Residue substitutions in a minibinder against a Saccharothrix type VII secretion target

The starting design was a 92-residue minibinder that lay with its first and third helices against a type VII secretion target from Saccharothrix. All structures here were computed, and every effect on binding was a judgement drawn from a model's assessment of the interface, with nothing measured.

Target sequence: MSINVNPGALRQAADDVDDAVASARENVVNSLEPSSTAASANPGWLSSGALAECRQAWSDHLVGVIERTAEAAEKLRESAKDYEDVERRVAEALDDLHWEAE

Starting binder sequence: SSEIELVEAEIEAVIELVESMFKAGLLSPEEAEMFKERLLEIQAEAEAKIRKVEEDDDDDDDDEELEEVFLEFQEKVVEVLKELLKFIEELN

At one end of the interface, binder Leu6, Glu10, Phe70, Phe73 and Gln74 gathered around target Trp45, with Glu10 hydrogen bonded to target Asn42, Ser47 and Ser48. In the middle, binder Val78, Leu81 and Leu85 followed the target helix from Leu46 to Cys54. At the other end, binder Leu17, Ser20, Met21, Ala24, Leu26 and Ile88 surrounded target Trp58. Each round applied substitutions to the best design so far, termed the parent sequence.

Round 1. With E16I+F70Y, predicted affinity fell steeply. In the parent sequence, Glu16 on the first helix had rested against target Pro34 and hydrogen bonded to Ser35, while Phe70 on the third helix had met target Trp45. Isoleucine has no side-chain group for such a bond, and tyrosine adds a hydroxyl to a nonpolar contact. The variant could not be placed reliably on the target, so the cause remained open.

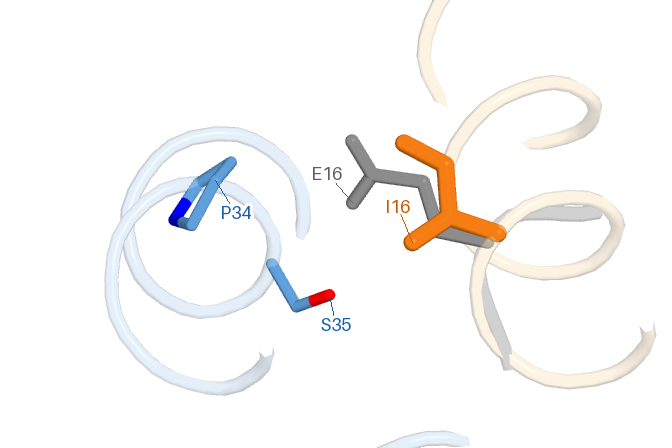
E16I near target Pro34 and Ser35, with the variant overlaid on the earlier pose and, as in all close-ups, the old side chain gray, the new one orange and target residues blue. Only one of the repeated predictions is pictured each time, with dashes for its possible hydrogen bonds; the description keeps to bonds found in a majority of the models.

Round 2. L17Q+L85K left predicted affinity essentially unchanged, and the parent sequence was kept. Binder Leu17 had contacted target Cys54, Arg55 and Trp58, whereas glutamine reached Leu51 and Cys54. Binder Leu85 had lain against target Glu53 and Cys54, whereas lysine formed a salt bridge to Glu53 and touched Ala57. The new charge pairing may have offset lost hydrophobic contact, or both changes may have mattered little.

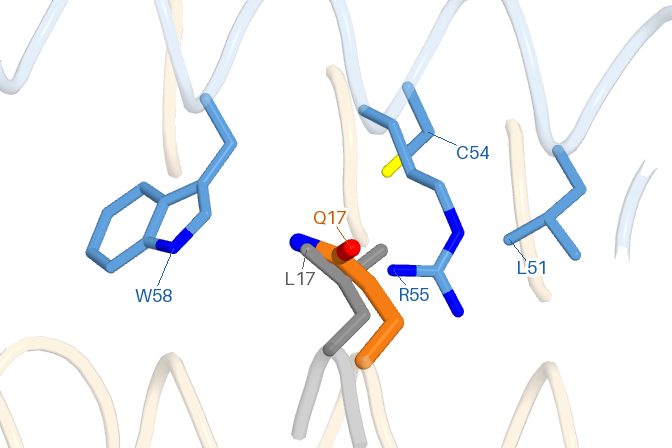
L17Q among target Leu51, Cys54, Arg55 and Trp58.

Round 3. The pair E10S+K49F brought a large fall in predicted affinity. No dependable bound arrangement emerged. Lys49, on the binder's second helix, had made no consistent contact with the target, so suspicion fell mainly on the loss of Glu10. Serine is probably too short to span target Asn42, Ser47 and Ser48 or to cover Trp45, although an indirect effect of Phe49 could not be excluded.

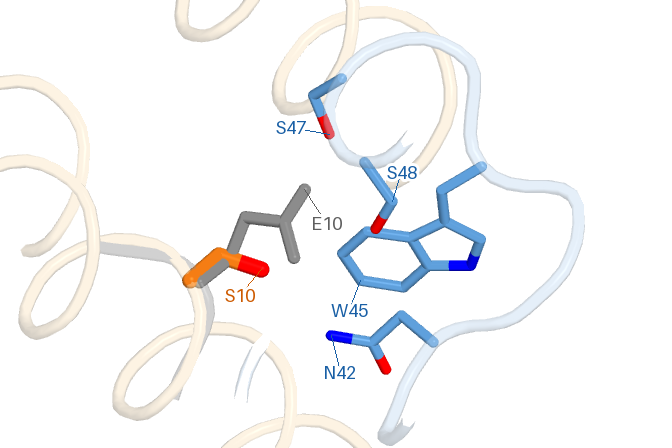
E10S overlaid on the earlier pose, beside target Asn42, Trp45, Ser47 and Ser48.

Round 4. After M21F+Q74A, predicted affinity fell sharply. Binder Met21 had leaned on target Trp58, and Gln74 had contacted target Trp45 and Ser47 while hydrogen bonding to the backbone of Leu46. Alanine gives up both that reach and that bond, and a rigid phenyl ring might fit less readily than flexible methionine. The variant's position was too uncertain to distinguish these explanations.

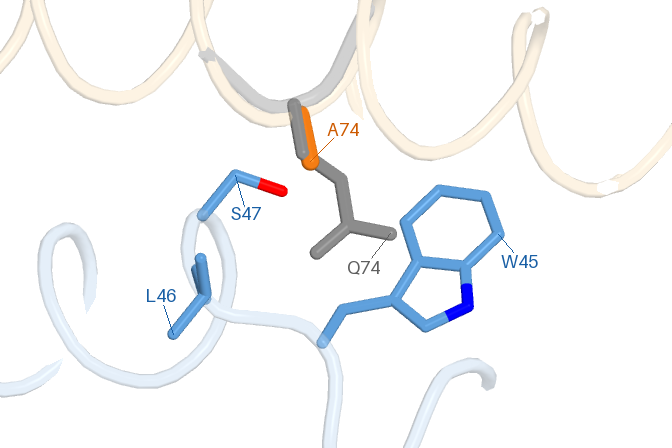
Q74A overlaid on the earlier pose, with target Trp45, Leu46 and Ser47.

Round 5. E16R+L81M lowered predicted affinity. Binder Arg16 still touched target Pro34 but lacked the hydrogen bond that glutamate had made to Ser35. Binder Met81 met the same target residues as leucine, namely Ala50, Leu51 and Cys54. The lost bond was the visible difference, but the charge reversal or a poorer fit of methionine could also have contributed.

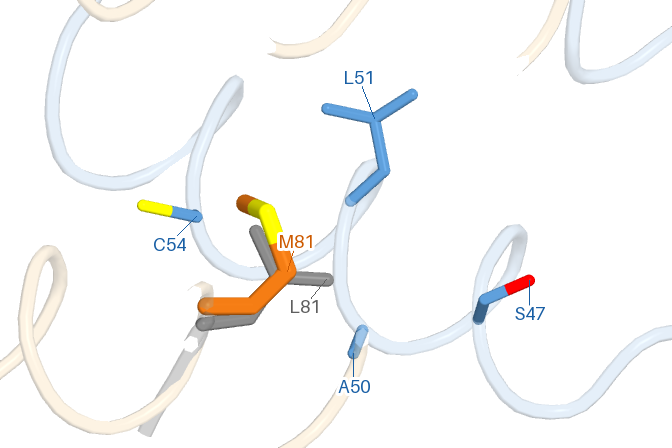
L81M against target Ser47, Ala50, Leu51 and Cys54.

Round 6. Predicted affinity also fell with E10D+F70L. Aspartate keeps the charge of binder Glu10 but is a methylene shorter, which could strain the hydrogen bonds to target Asn42, Ser47 and Ser48. Leucine offers target Trp45 less surface than binder Phe70 did. The model did not settle on a binding mode, and this round alone could not assign the loss to either substitution.

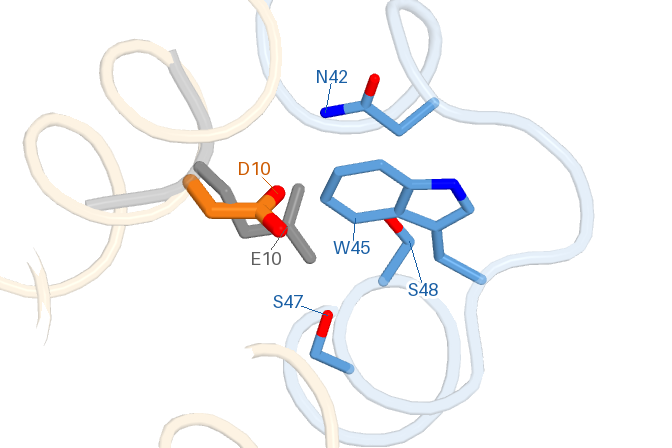
E10D overlaid on the earlier pose, facing target Asn42, Trp45, Ser47 and Ser48.

Round 7. E10K+V78T produced a steep fall in predicted affinity, again without a trustworthy placement. Lysine replaced the hydrogen-bond-accepting carboxylate of binder Glu10 with a positively charged donor. Threonine introduced a hydroxyl where binder Val78 had fitted against target Leu46, Ser47 and Ala50. Both changes altered the chemistry around target Ser47, and either could have been unfavorable.

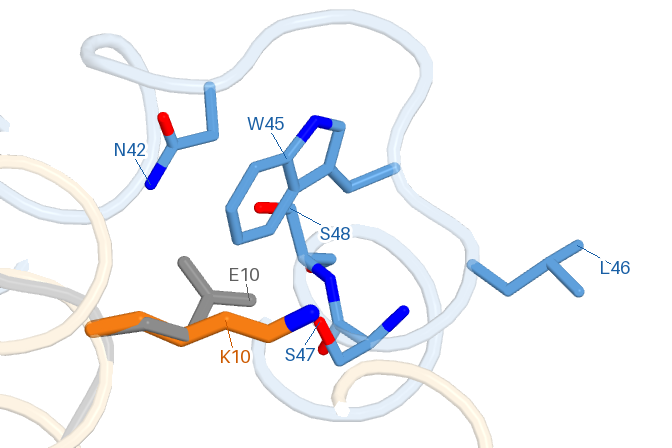
E10K overlaid on the earlier pose, near target Asn42, Trp45, Leu46, Ser47 and Ser48.

Round 8. With L17Y+I88R, predicted affinity held about level, so the parent sequence stayed. Binder Tyr17 retained target Cys54 and Arg55 but exchanged Trp58 for Leu51. Binder Arg88 kept the contacts of isoleucine with target Ala57 and Trp58 and added His61, including a backbone hydrogen bond. Nearby, binder Leu84 and Phe87 engaged target Trp58 as Ser20 and Ala24 released it, and binder Leu26 gained target Leu62 while Leu91 lost His61. This end of the interface apparently accommodated larger side chains by rearranging, without net benefit.

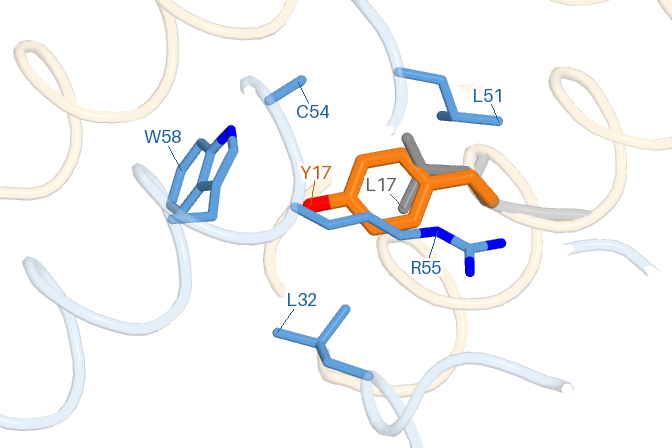
L17Y with target Leu32, Leu51, Cys54, Arg55 and Trp58, the old binder overlaid on the new pose.

Round 9. Predicted affinity fell heavily on introducing Q74L+L84N. Leucine cannot reproduce the hydrogen bond from the binder's Gln74 side chain to the backbone of target Leu46. Binder Leu84 had only grazed target Cys54, but a polar asparagine there might have disturbed the binder's own packing. No reliable complex was obtained, although the parallel with round 4 suggested a role for the glutamine.

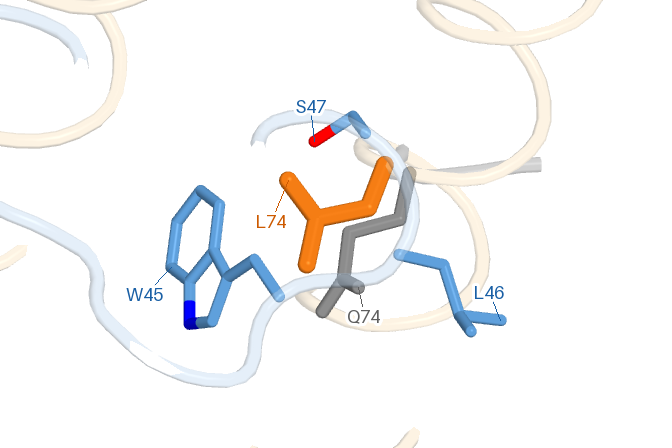
Q74L overlaid on the earlier pose, alongside target Trp45, Leu46 and Ser47.

Round 10. L6G+E16S raised predicted affinity, and the variant became the parent sequence. Binder Gly6 kept the backbone hydrogen bond to target Asn42 but lost leucine's packing against Asn42 and Trp45. Binder Ser16 stayed on target Pro34 without glutamate's bond to Ser35, so that bond was evidently dispensable. Binder Ala9 now reached target Ala38, Ala13 reached Pro34, and Ser20 made a backbone hydrogen bond to Asn27, although Leu17 lost Arg55. The smaller side chains may together have let the first helix settle closer to the target.

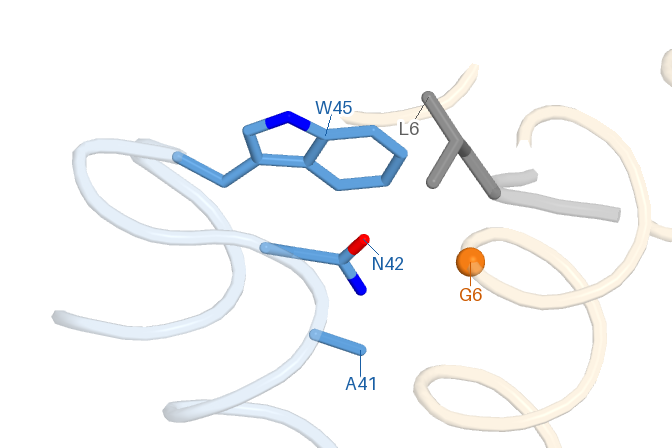
L6G beside target Ala41, Asn42 and Trp45.

Round 11. With E8Q+A24F, predicted affinity rose, and both substitutions were carried forward. Binder position 8 had no stable target contact before or after. Binder Ala24 had touched only target Trp58, whereas phenylalanine extended across Asn27, Val28, Trp58 and Leu62. Filling this largely hydrophobic patch was the likelier source of the gain, though it was not tested alone. Along the first helix, Val14 and Leu17 picked up target Leu51 and Ala13 moved from Pro34 to Ala38, while the recent contacts of Ala9 with Ala38 and Ser20 with Asn27 disappeared.

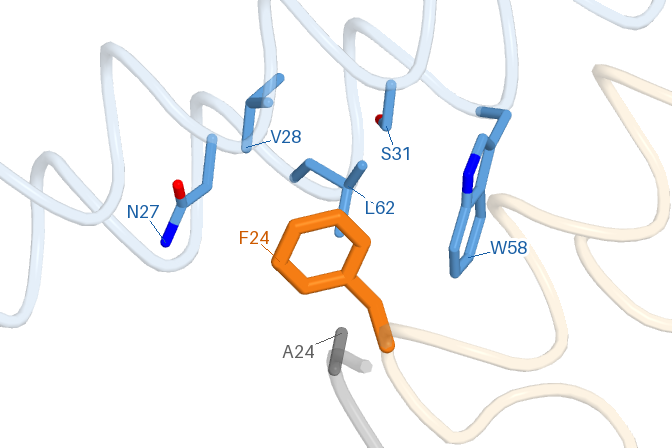
A24F among target Asn27, Val28, Ser31, Trp58 and Leu62.

Round 12. V78I+L84M made no appreciable difference to predicted affinity and was not retained. Binder Ile78 contacted target Leu46 and Ser47 but not Ala50, which valine had also reached. Binder Met84, like leucine, only brushed target Cys54, and binder Gln74 gained a hydrogen bond to the backbone of target Ser47. These conservative exchanges appeared to be tolerated.

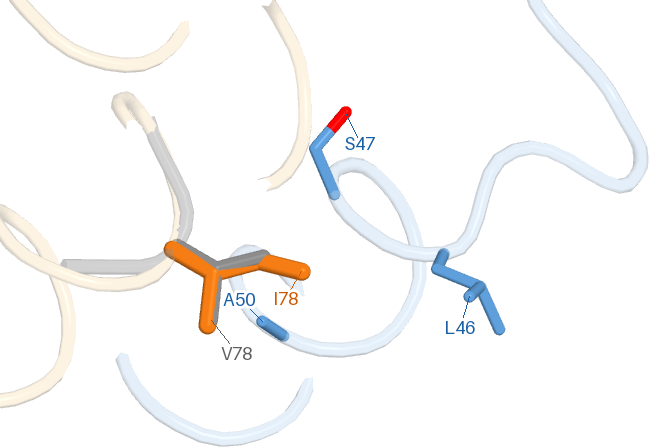
V78I against target Leu46, Ser47 and Ala50, in the variant also carrying L84M.

Round 13. Under E10F+L91K, predicted affinity remained much the same, leaving the parent sequence in place. Binder Phe10 gave up the hydrogen bonds of glutamate but spread over target Ala38, Trp45, Ser47, Ser48 and Leu51. Binder Lys91 had only marginal contact with target His61, where leucine had packed, and neighboring Asn92 hydrogen bonded to that histidine. Among other shifts, binder Gly6 lost its bond to target Asn42. Broad aromatic packing could apparently stand in for the polar network at position 10.

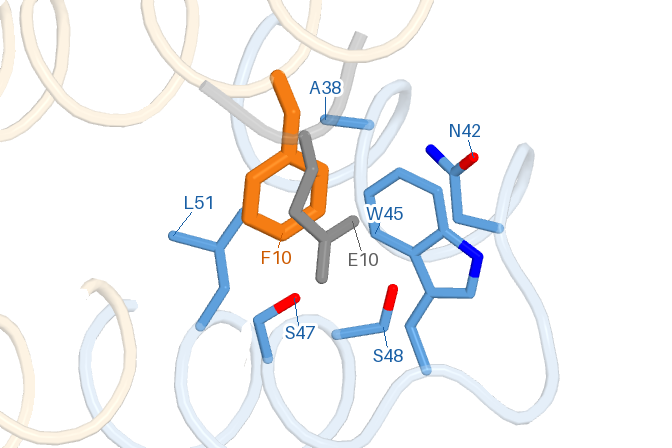
E10F with target Ala38, Asn42, Trp45, Ser47, Ser48 and Leu51.

Round 14. E10L+S16A caused a large fall in predicted affinity. Binder Leu10 touched only target Trp45 and Ser47, supplying neither the hydrogen bonds of glutamate nor the coverage of phenylalanine. Binder Ala16 kept target Pro34 but lost the contact that serine had by now made with Ser35. Binder Gly6 lost its bond to target Asn42, and Val14 and Leu17 left Leu51, suggesting a looser first helix despite new bonds from binder Gln74 to target Ser47.

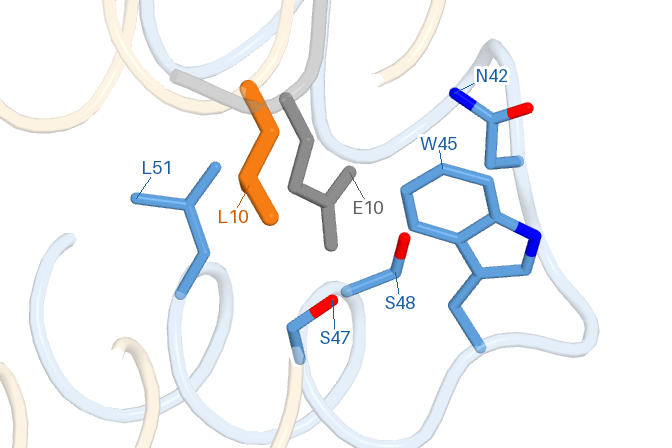
E10L near target Asn42, Trp45, Ser47, Ser48 and Leu51.

Round 15. Predicted affinity scarcely moved with G6E+A13G, and the parent sequence was retained. Binder Glu6 packed against target Trp45 but lacked glycine's backbone bond to Asn42, and binder Glu10 also lost its bond to that asparagine. Binder Ala13 had sat on target Ser35 and Ala38, whereas glycine only skimmed that surface. The added Trp45 contact may have balanced these losses.

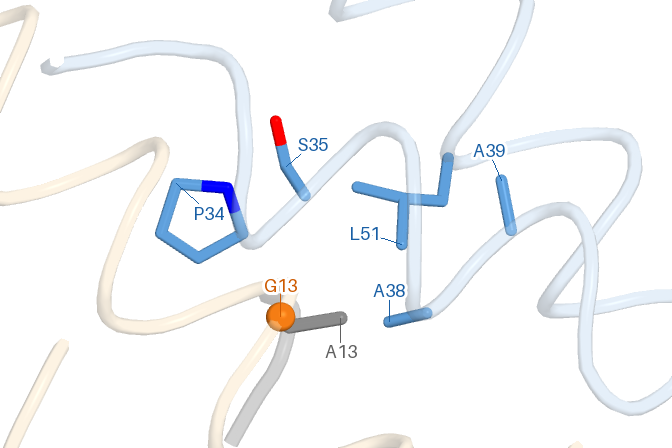
A13G opposite target Pro34, Ser35, Ala38, Ala39 and Leu51.

Round 16. F70L+V78I raised predicted affinity and was adopted into the parent sequence. Binder Leu70 had little contact with target Trp45, against which phenylalanine had packed, and Ile78 again kept target Leu46 and Ser47 while losing Ala50. The local contacts thus did not explain the rise. The gains lay on the first helix, where Glu12 reached target Ala38, and Ala13 contacted Ala39 and formed a backbone hydrogen bond to Ser35. A small reseating of the binder was plausible, but each substitution had appeared before without benefit, in rounds 6 and 12, so neither could be credited alone.

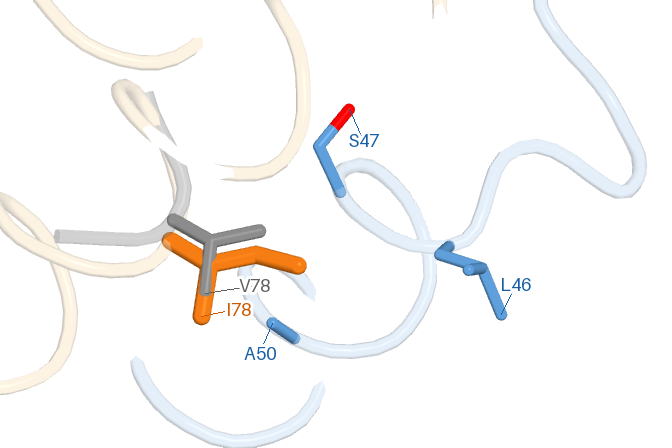
V78I against target Leu46, Ser47 and Ala50, in the variant also carrying F70L.

Round 17. With E10D+E12A, predicted affinity fell sharply. Binder Asp10 still hydrogen bonded to target Asn42 and Ser47 and touched Trp45, but it no longer engaged Ser48. Binder Ala12 lost the contact of glutamate with target Ala38. In addition, binder Ala13 lost its bond to target Ser35 and its contact with Ala39, and Val14 left Leu51. Together with round 6, this suggested that a negative charge at position 10 was insufficient without the reach of glutamate.

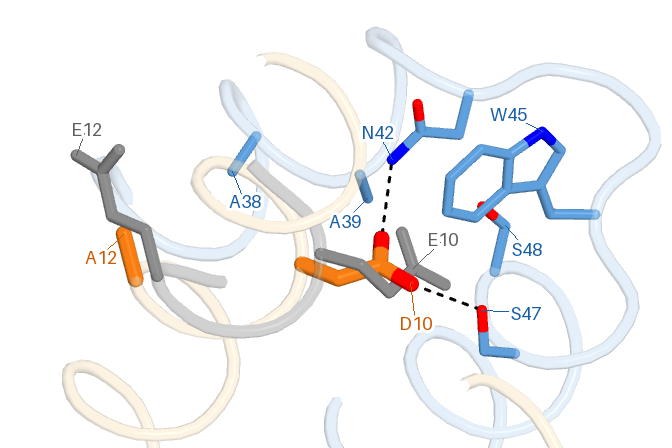
E10D+E12A with target Ala38, Ala39, Asn42, Trp45, Ser47 and Ser48.

The best design overall came from round 16 and carried L6G+E8Q+E16S+A24F+F70L+V78I. Its predicted affinity was far above that of the starting design, and its interface was modelled with confidence.

Final binder sequence: SSEIEGVQAEIEAVISLVESMFKFGLLSPEEAEMFKERLLEIQAEAEAKIRKVEEDDDDDDDDEELEEVLLEFQEKVIEVLKELLKFIEELN

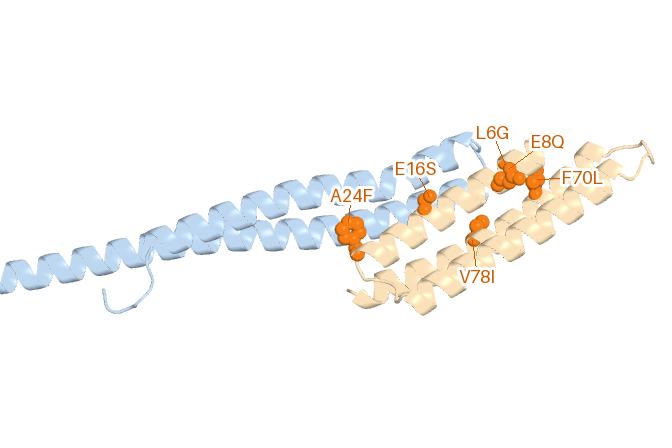
The whole final complex, with the target pale blue, the binder pale orange and the side chains that differ from the start as orange spheres.

The predictions favored a binder that combined polar anchors near target Trp45 with hydrophobic cover around target Trp58. At binder position 10 they favored glutamate, long enough to bond to target Asn42, Ser47 and Ser48, with phenylalanine the only replacement seen in a variant that held level. At position 74 they favored glutamine, which bonded to the backbone of target Leu46 and Ser47. Around target Trp58, the preferred arrangement had Leu17, Met21, Leu26 and Ile88, a hydrogen bond from Ser20, and a large aromatic residue at position 24 that extended to target Val28 and Leu62. Between these regions, binder Val14, Val77, Ile78 and Leu81 supplied aliphatic packing along target Leu46 to Cys54.

Small residues at binder positions 6, 13 and 16 suited the target surface from Pro34 to Asn42, and leucine sufficed at position 70. Positions 17, 85, 88 and 91 tolerated other side chains without predicted gain. The predictions argued against serine, aspartate, lysine or leucine at position 10, alanine or leucine at 74, and isoleucine, arginine or alanine at 16, although every such preference was inferred from substitutions made in pairs.